# Antibody Fv design against a GCN5-related N-acetyltransferase

Target, from Methyloversatilis universalis: MPPQPLHIRPAIADDAADITRLVNTAYRPQAGEEGWTHESALIRGARTDPAAVAALIASSGDHAVLLTGLLDDALVACVRIEADADGAHIGMLAVTPARQTGGLGRQMLQAAEDWARTRFGATVALLTVIGERTELKAFYLRRGYRDCGRRLPYPADGRSGQPLRGTLDLHLLEKDLAERA

Starting Fv, numbered sequentially along each chain: VH: EVQLVESGAEVKKPGASVKVSCKASGYTFTDYTMHWVRQAPGQRLEWMGWIQPYSGRTKYSQKFQDRVTITRDTSASTAYMELSSLRSEDTAIYYCARYEYLPSPWFFGPYSSVMAYWGQGTLVTVSS VL: QSALTQPASVSGSPGQSITISCTGTSSDKVSINKVSWFQQHPGKAPKLMLYDVSNRPSGVSSRFSGSKSGNTASLTISGLQAEDEADYYCSSVGSGNTMVFGGGTKLTVL

A model of the two together, with the target as the first chain:
Amino acid sequence: MPPQPLHIRPAIADDAADITRLVNTAYRPQAGEEGWTHESALIRGARTDPAAVAALIASSGDHAVLLTGLLDDALVACVRIEADADGAHIGMLAVTPARQTGGLGRQMLQAAEDWARTRFGATVALLTVIGERTELKAFYLRRGYRDCGRRLPYPADGRSGQPLRGTLDLHLLEKDLAERA
Amino acid sequence: EVQLVESGAEVKKPGASVKVSCKASGYTFTDYTMHWVRQAPGQRLEWMGWIQPYSGRTKYSQKFQDRVTITRDTSASTAYMELSSLRSEDTAIYYCARYEYLPSPWFFGPYSSVMAYWGQGTLVTVSS
Amino acid sequence: QSALTQPASVSGSPGQSITISCTGTSSDKVSINKVSWFQQHPGKAPKLMLYDVSNRPSGVSSRFSGSKSGNTASLTISGLQAEDEADYYCSSVGSGNTMVFGGGTKLTVL
Repeated sequence: MPPQPLHIRPAIADDAADITRLVNTAYRPQAGEEGWTHESALIRGARTDPAAVAALIASSGDHAVLLTGLLDDALVACVRIEADADGAHIGMLAVTPARQTGGLGRQMLQAAEDWARTRFGATVALLTVIGERTELKAFYLRRGYRDCGRRLPYPADGRSGQPLRGTLDLHLLEKDLAERA
Repeated sequence: EVQLVESGAEVKKPGASVKVSCKASGYTFTDYTMHWVRQAPGQRLEWMGWIQPYSGRTKYSQKFQDRVTITRDTSASTAYMELSSLRSEDTAIYYCARYEYLPSPWFFGPYSSVMAYWGQGTLVTVSS
Repeated sequence: QSALTQPASVSGSPGQSITISCTGTSSDKVSINKVSWFQQHPGKAPKLMLYDVSNRPSGVSSRFSGSKSGNTASLTISGLQAEDEADYYCSSVGSGNTMVFGGGTKLTVL
């Protein structure tokens, strides 16, 4: 049997709990559930909660979308795209840990970039990565992103967990989308 | 503390050009998008365009795209807006405004981008 | 025609609550979810009061709150004070990585 294709669609309200579990498992797993994208050595606490995800889904429209990736109707990946005046901001890229070596992250990122270019009219994609996450940063660099030199502090408000070590910096990466048609 | 200091008021004749400067301090100039917004007396705010100082990329409002040029000098931490072929209706206060990346309530990267820091404004008067 | 429509003026007495609306048109593809609100006193630059509809930046009074319903964002000022008298502008993201502003609302405190 050929492998089932990844089905990518915008999230709906009923997806909120599944997306919450996916994001928290991918970024802040329990012991023994780790994939390569986790942050548990750097940040304590959950990455998000169902109310936050529901609000993201409700905010979707002509300038923002939360995309889900499904295999056999199981939600295995997600990514958020939000258009702004300076480009399309891509975040919340998550793949279930059991599938993180199978290219789903690349497929979701490509889908996000395509959506940004064709649906939002963006010519630049922007994303952030915790600077100590060198493997994740390398993943984005291999996908054509460039470190533009911008740095942002990780938020101190506790909504996505608490840094375990002092301050953490988010590295801002960018990719030109207009030349990829 | 972030500061944006604009050049002084200008008086111009119709058909001339004006170049307003915005000197930034208190942050890494190349890290943040700079916007230009104008306001004619008693009128609404109008977005004119932005520049990404790192790359020099710009985006212009359709209304101004044929007459506006936004540039920067990274060594001077200064952005510039030049408006050509001035008309009397171009009499306005011209503001620079820097994006800030603020936490989103749905919190994940990237942050929300907002025009949080503004220059004091530059009055440009176009009269014969 | 602005892609964001605001009433030209509103008024209220000290201690009251007032609401200023900001309505987007679907034809201009303005993001109602990215609405920011700015307060502008005479002769001063705009000051950011709310972003992403309802979020207050640090240092902004909790008397300022925001909401949305359908294609309309609203700014509510509770416990109205004399210093709240100003012009208020909404803004958001337009098509093709652009910004738009509403026409502005003059708030008079009676």

The structures and binding effects here are model predictions, and experiments might show something different.

## Heavy-chain loops and the CDR-L3 edge

The first mutant combines heavy p.Tyr54Ile and p.Tyr99Trp, and computed binding is about level with the starting design, which remains the reference. In CDR-H2, Ile54 touches target Gly149 instead of Arg146 and Cys148. In CDR-H3, Trp99 trades a hydrogen bond to target Asp84 for packing on Asp84 and Ala85, so new contacts may offset the old.

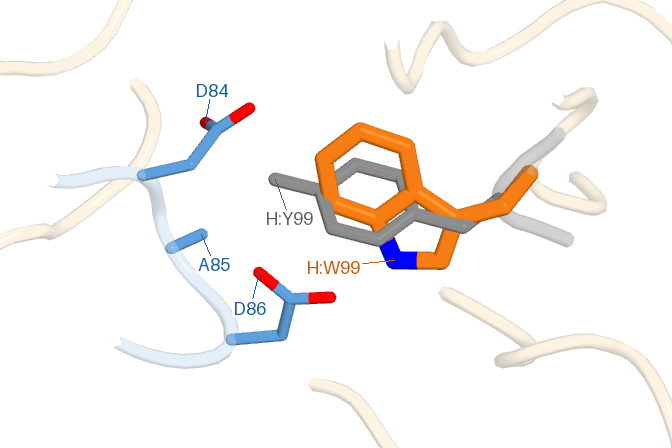
Heavy p.Tyr99Trp near target Asp84, Ala85 and Asp86, with the old side chain gray, the new one orange and the target blue. Here and below, any dashes link polar atoms that lie close in one sampled model; the description keeps to bonds found in a majority of the models.

Heavy p.Gly109Val makes no appreciable predicted difference and is not kept. Valine gives this CDR-H3 position a contact with target His89 that glycine lacks, apparently to little effect.

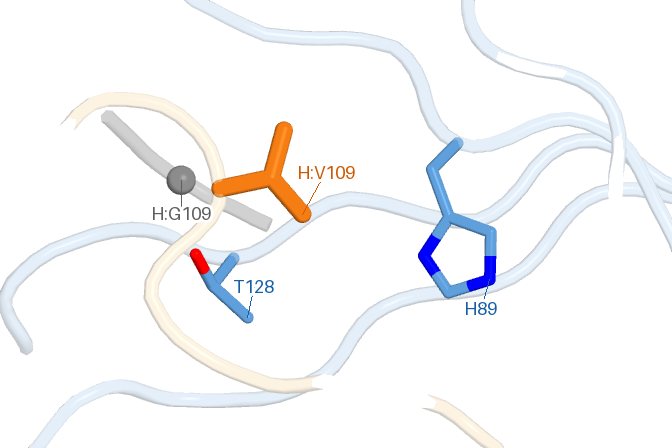
Heavy p.Gly109Val beside target His89 and Thr128.

With light p.Val93Arg, computed binding falls steeply. The CDR-L3 valine rests against target Asp84. Arginine might seem to suit an acid, but the mutant cannot be placed reliably on the target, perhaps because the long side chain lacks room.

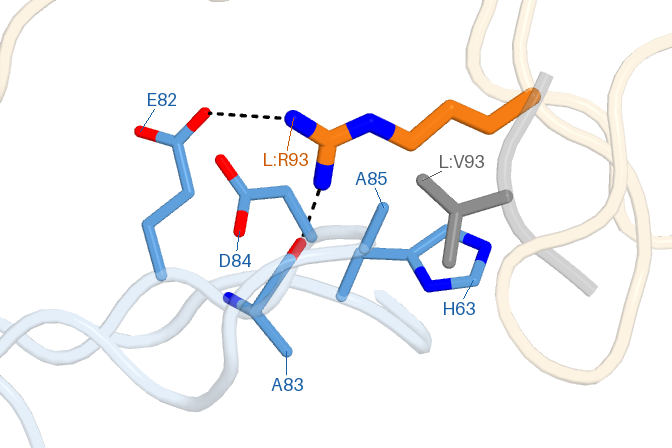
Light p.Val93Arg with target His63 and Glu82 through Ala85.

Heavy p.Phe107Tyr with light p.Lys34Ser and p.Asn97Ser brings a large predicted loss. In the reference, heavy Phe107 lies against target Tyr154, Pro155 and Ser160, light Lys34 forms salt bridges with target Glu82 and Asp84, and light Asn97 hydrogen-bonds to the Asp84 backbone. The mutant has no dependable binding arrangement. Losing the charge pairing is a plausible but untested cause.

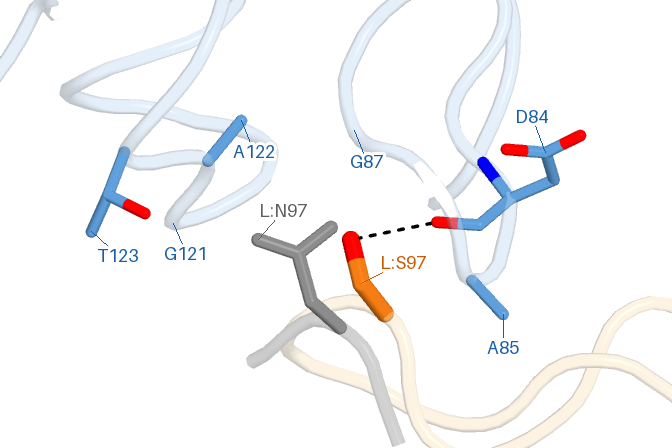
Light p.Asn97Ser among target Asp84, Ala85, Gly87 and Gly121 through Thr123.

## CDR-H1, CDR-L1 and their neighbors

Pairing heavy p.Asp31Glu with light p.Val30Gln yields a predicted gain, and this mutant becomes the reference. Heavy Glu31 lies along target Gly149 and Arg150, where aspartate contacted only Arg150. Light Val30 merely grazes target His63, whereas glutamine packs there and hydrogen-bonds to target Ser59 and Glu82. Longer polar side chains may bridge these gaps better, though the Fv also shifts and neither replacement is tested alone.

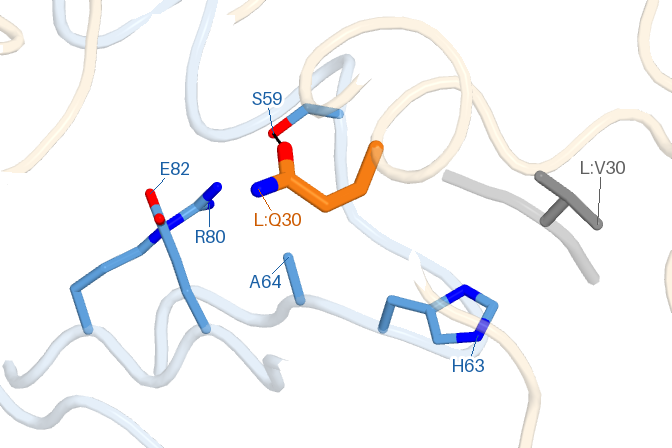
Light p.Val30Gln near target Ser59, His63 and Glu82, with the old binder overlaid on the new pose.

Computed binding goes down with light p.Asn33Thr and p.Thr98Tyr. Light Thr33 sits closer against target Ser59 than asparagine does, but light Tyr98 finds no lasting partner. Heavy Glu31 also loses its packing on target Arg150, which may contribute.

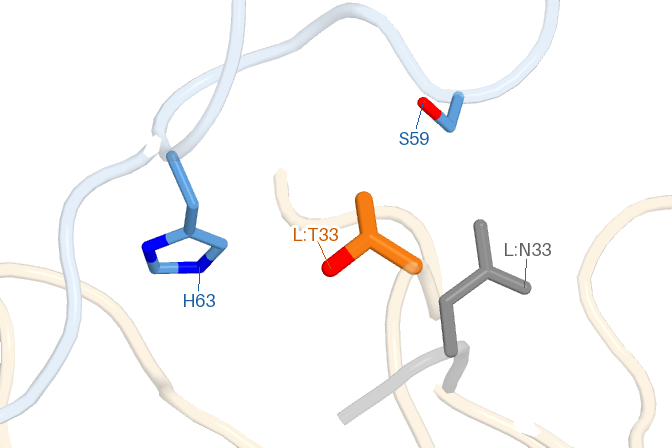
Light p.Asn33Thr beside target Ser59 and His63.

Heavy p.Glu31Asp and p.Tyr101Arg, together with light p.Gln30Ile, give a predicted loss. Heavy Asp31 hardly reaches target Arg150, and light Ile30 cannot make glutamine's hydrogen bonds. In CDR-H3, Arg101 forms a salt bridge with target Asp86, but gives up tyrosine's packing on Leu152 and sits near the like-charged Arg150.

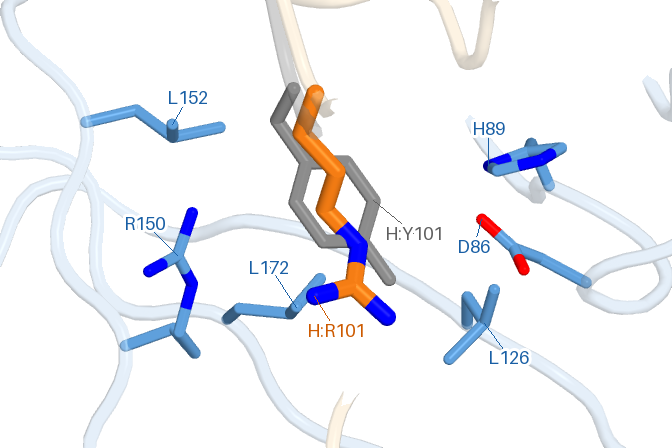
Heavy p.Tyr101Arg among target Asp86, Arg150, Leu152 and Leu172.

## CDR-H2 and CDR-H3

Heavy p.Gln52Arg raises computed binding and joins the reference. Glutamine only brushes target Val124 and Glu174. Arginine packs on Val124, forms a salt bridge with Glu174 and hydrogen-bonds to the backbone of target Asp86. Its length and positive charge appear to suit this strand surface, outweighing a few lost light-chain contacts.

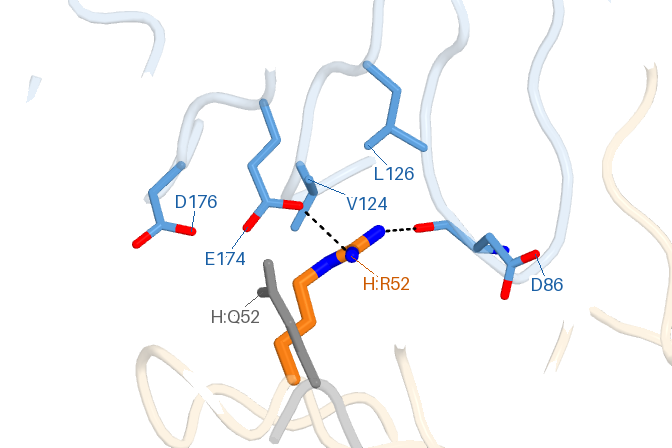
Heavy p.Gln52Arg facing target Asp86, Val124 and Glu174.

A predicted loss follows heavy p.Pro105Gly and p.Tyr111Ile. Gly105 swaps packing on target Arg159 for a backbone hydrogen bond. Ile111 keeps target Leu152 and reaches His89 and Thr128, but loses tyrosine's contacts with Pro153, Pro155 and Leu170, including a hydrogen bond to the Pro153 backbone. Either the missing ring or a more flexible CDR-H3 could be responsible.

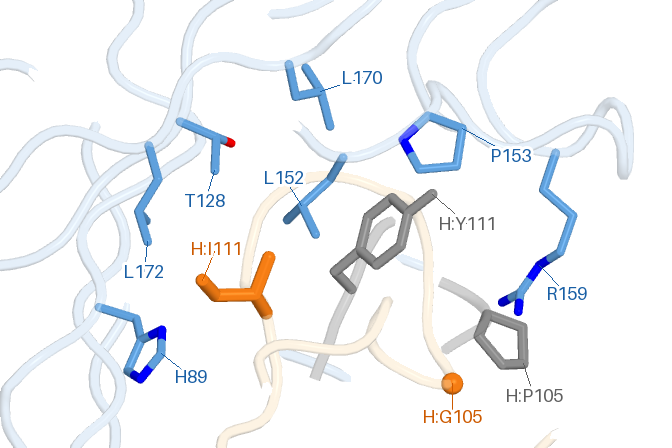
Heavy p.Tyr111Ile and p.Pro105Gly near target Leu152, Pro153, Arg159 and Leu170.

The mutant with heavy p.Tyr99Ala and light p.Gly96Asp has lower computed binding. Alanine gives up tyrosine's packing on target Asp86, and heavy Arg52 loses its hydrogen bond to that residue's backbone. Light position 96 only skims target Phe120 either way, so the lost ring is the likelier cause.

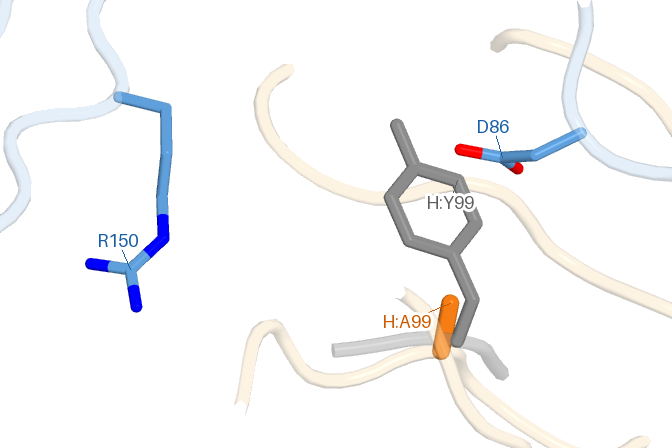
Heavy p.Tyr99Ala near target Asp86 and Arg150.

On its own, heavy p.Tyr101Arg leaves computed binding essentially unchanged, and the reference keeps tyrosine. Here arginine retains the packing on target Leu152 and Leu172, while its salt bridge with Asp86 may be cancelled by repulsion from Arg150. This suggests that the earlier loss involving Arg101 owes more to the accompanying replacements.

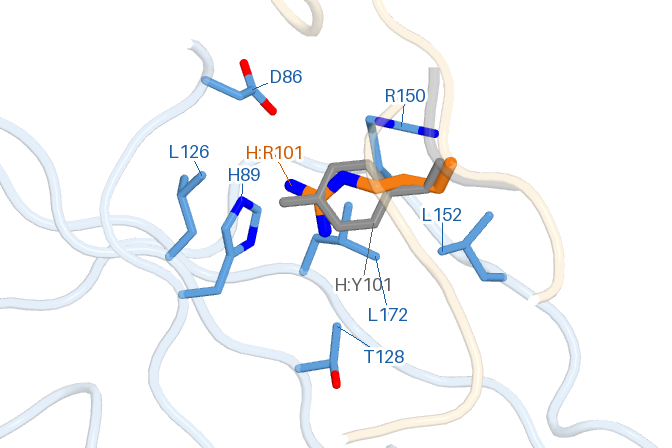
Heavy p.Tyr101Arg with target Asp86, Arg150, Leu152 and Leu172.

## The heavy and light sides of the interface

Combining heavy p.Arg57Ser with light p.Ser31Asp and p.Met99Glu lowers computed binding. In CDR-H2, Ser57 offers target Asp176 a hydrogen bond in place of arginine's salt bridge and its packing on Asp176 and Ala178, a probable cost. Light Asp31 settles against target His63, which serine scarcely meets, while light position 99 stays marginal beside target Ala85.

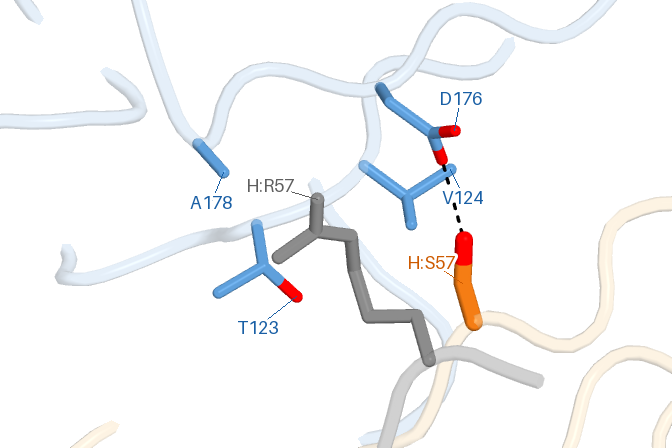
Heavy p.Arg57Ser near target Val124, Asp176 and Ala178.

Heavy p.His35Gly and p.Tyr101Phe with light p.Ser31Asp produce a predicted gain, and all three enter the reference. Heavy Gly35 drops histidine's contact with target Ala85, while heavy Thr33 and Trp50 now lie against target Asp86. Heavy Phe101 keeps target Leu152 and Leu172 and exchanges Arg150 for His89, a largely nonpolar setting that may suit a ring without a hydroxyl. Light Asp31 again packs on target His63. The credit cannot be assigned to any one replacement.

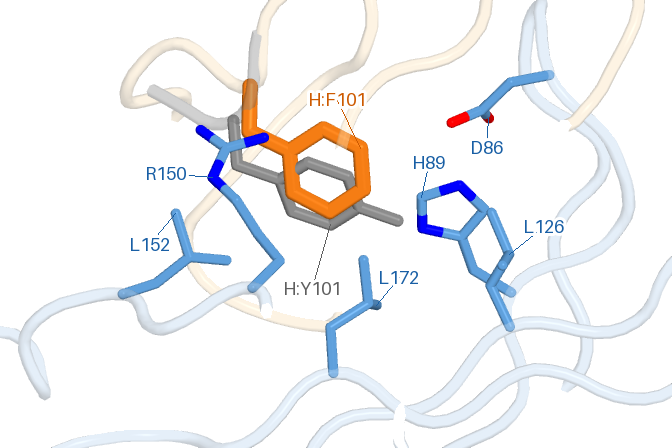
Heavy p.Tyr101Phe among target His89, Arg150, Leu152 and Leu172.

Computed binding drops sharply for heavy p.Arg52Phe and p.Ser113Ile with light p.Asn97Ile. Heavy Phe52 has no charge to offer target Glu174 and lies on Gly149 and Arg150 instead. The isoleucines lose the hydrogen bonds from heavy Ser113 to target Asp84 and Asp86, and from light Asn97 to the backbones of target Asp84 and Phe120. The Fv docks differently, probably because several polar anchors vanish together.

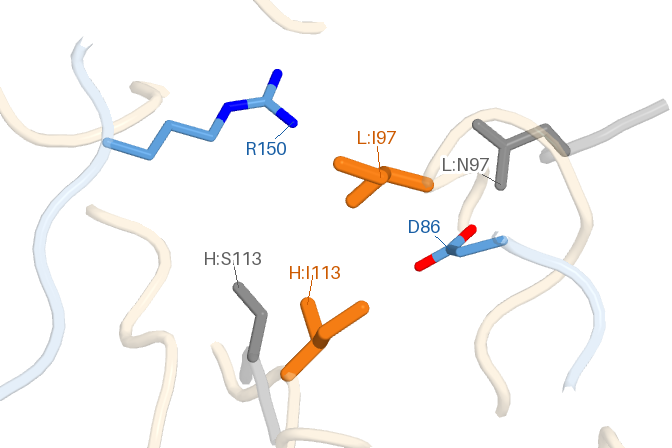
Light p.Asn97Ile and heavy p.Ser113Ile near target Asp86 and Arg150, with the old binder overlaid on the new pose.

Heavy p.Arg52His and p.Tyr54Ser plus light p.Val93Tyr cause a large predicted loss. Heavy His52 keeps target Val124 but meets Glu174 with a hydrogen bond instead of a salt bridge. Heavy Ser54 hydrogen-bonds to target Arg146, giving up the ring's packing on Arg146, Cys148 and Glu174. Light Tyr93 adds contacts with target His63 and Ala85, yet its bulk may displace neighbors, as light Asn97 loses its bond to target Phe120.

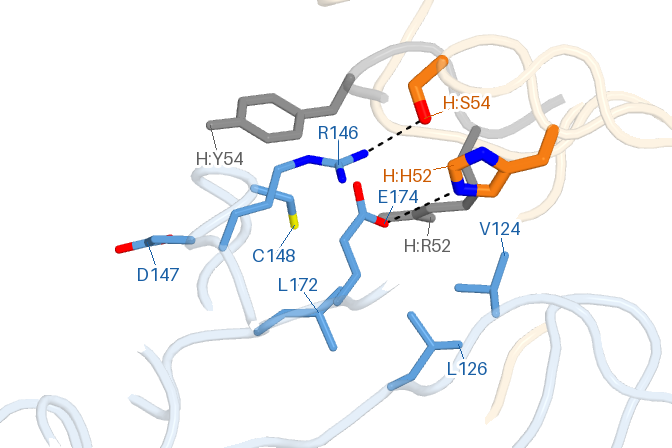
Heavy p.Arg52His and p.Tyr54Ser facing target Val124, Arg146, Cys148 and Glu174.

## The interface as a whole

The best design carries heavy p.Asp31Glu, p.His35Gly, p.Gln52Arg and p.Tyr101Phe, with light p.Val30Gln and p.Ser31Asp. It shows a large predicted gain over the start, with a confidently modelled interface.

Its sequence is: VH: EVQLVESGAEVKKPGASVKVSCKASGYTFTEYTMGWVRQAPGQRLEWMGWIRPYSGRTKYSQKFQDRVTITRDTSASTAYMELSSLRSEDTAIYYCARYEFLPSPWFFGPYSSVMAYWGQGTLVTVSS VL: QSALTQPASVSGSPGQSITISCTGTSSDKQDINKVSWFQQHPGKAPKLMLYDVSNRPSGVSSRFSGSKSGNTASLTISGLQAEDEADYYCSSVGSGNTMVFGGGTKLTVL

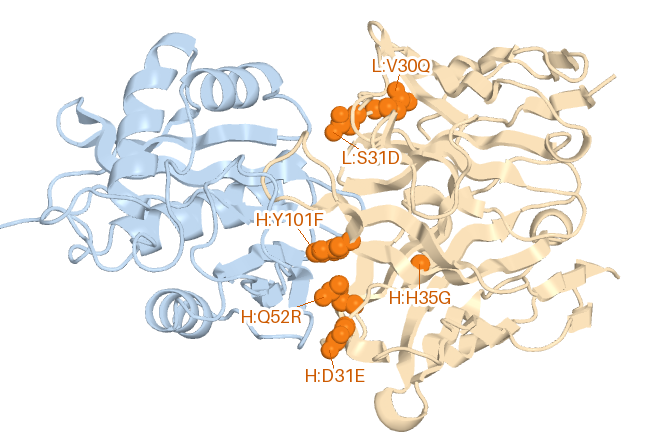
The final complex, with the target pale blue, the binder pale orange and side chains that differ from the start as orange spheres.

The predictions favor long, positive side chains opposite the target's acids: heavy Arg52 at Glu174, heavy Arg57 at Asp176, and light Lys34 at Glu82 and Asp84. Only heavy Arg52 is supported by a single replacement. The target's Asp84 to Asp86 loop appears to want hydrogen bonds from heavy Ser113 and light Asn97, a ring at heavy 99 and a compact valine at light 93.

Aromatic heavy Phe101 and Tyr111 suit the nonpolar patch around target Leu152, although arginine is tolerated at heavy 101. Heavy Glu31 and Tyr54 cover the stretch from target Arg146 to Arg150. Light Gln30 arrives with a predicted gain, but has no steady contact in the final model.

The predictions argue against bulk at light 93, shortening the positive side chains, and replacing hydrogen-bonding residues with hydrophobic ones, though most of that evidence comes from combined replacements.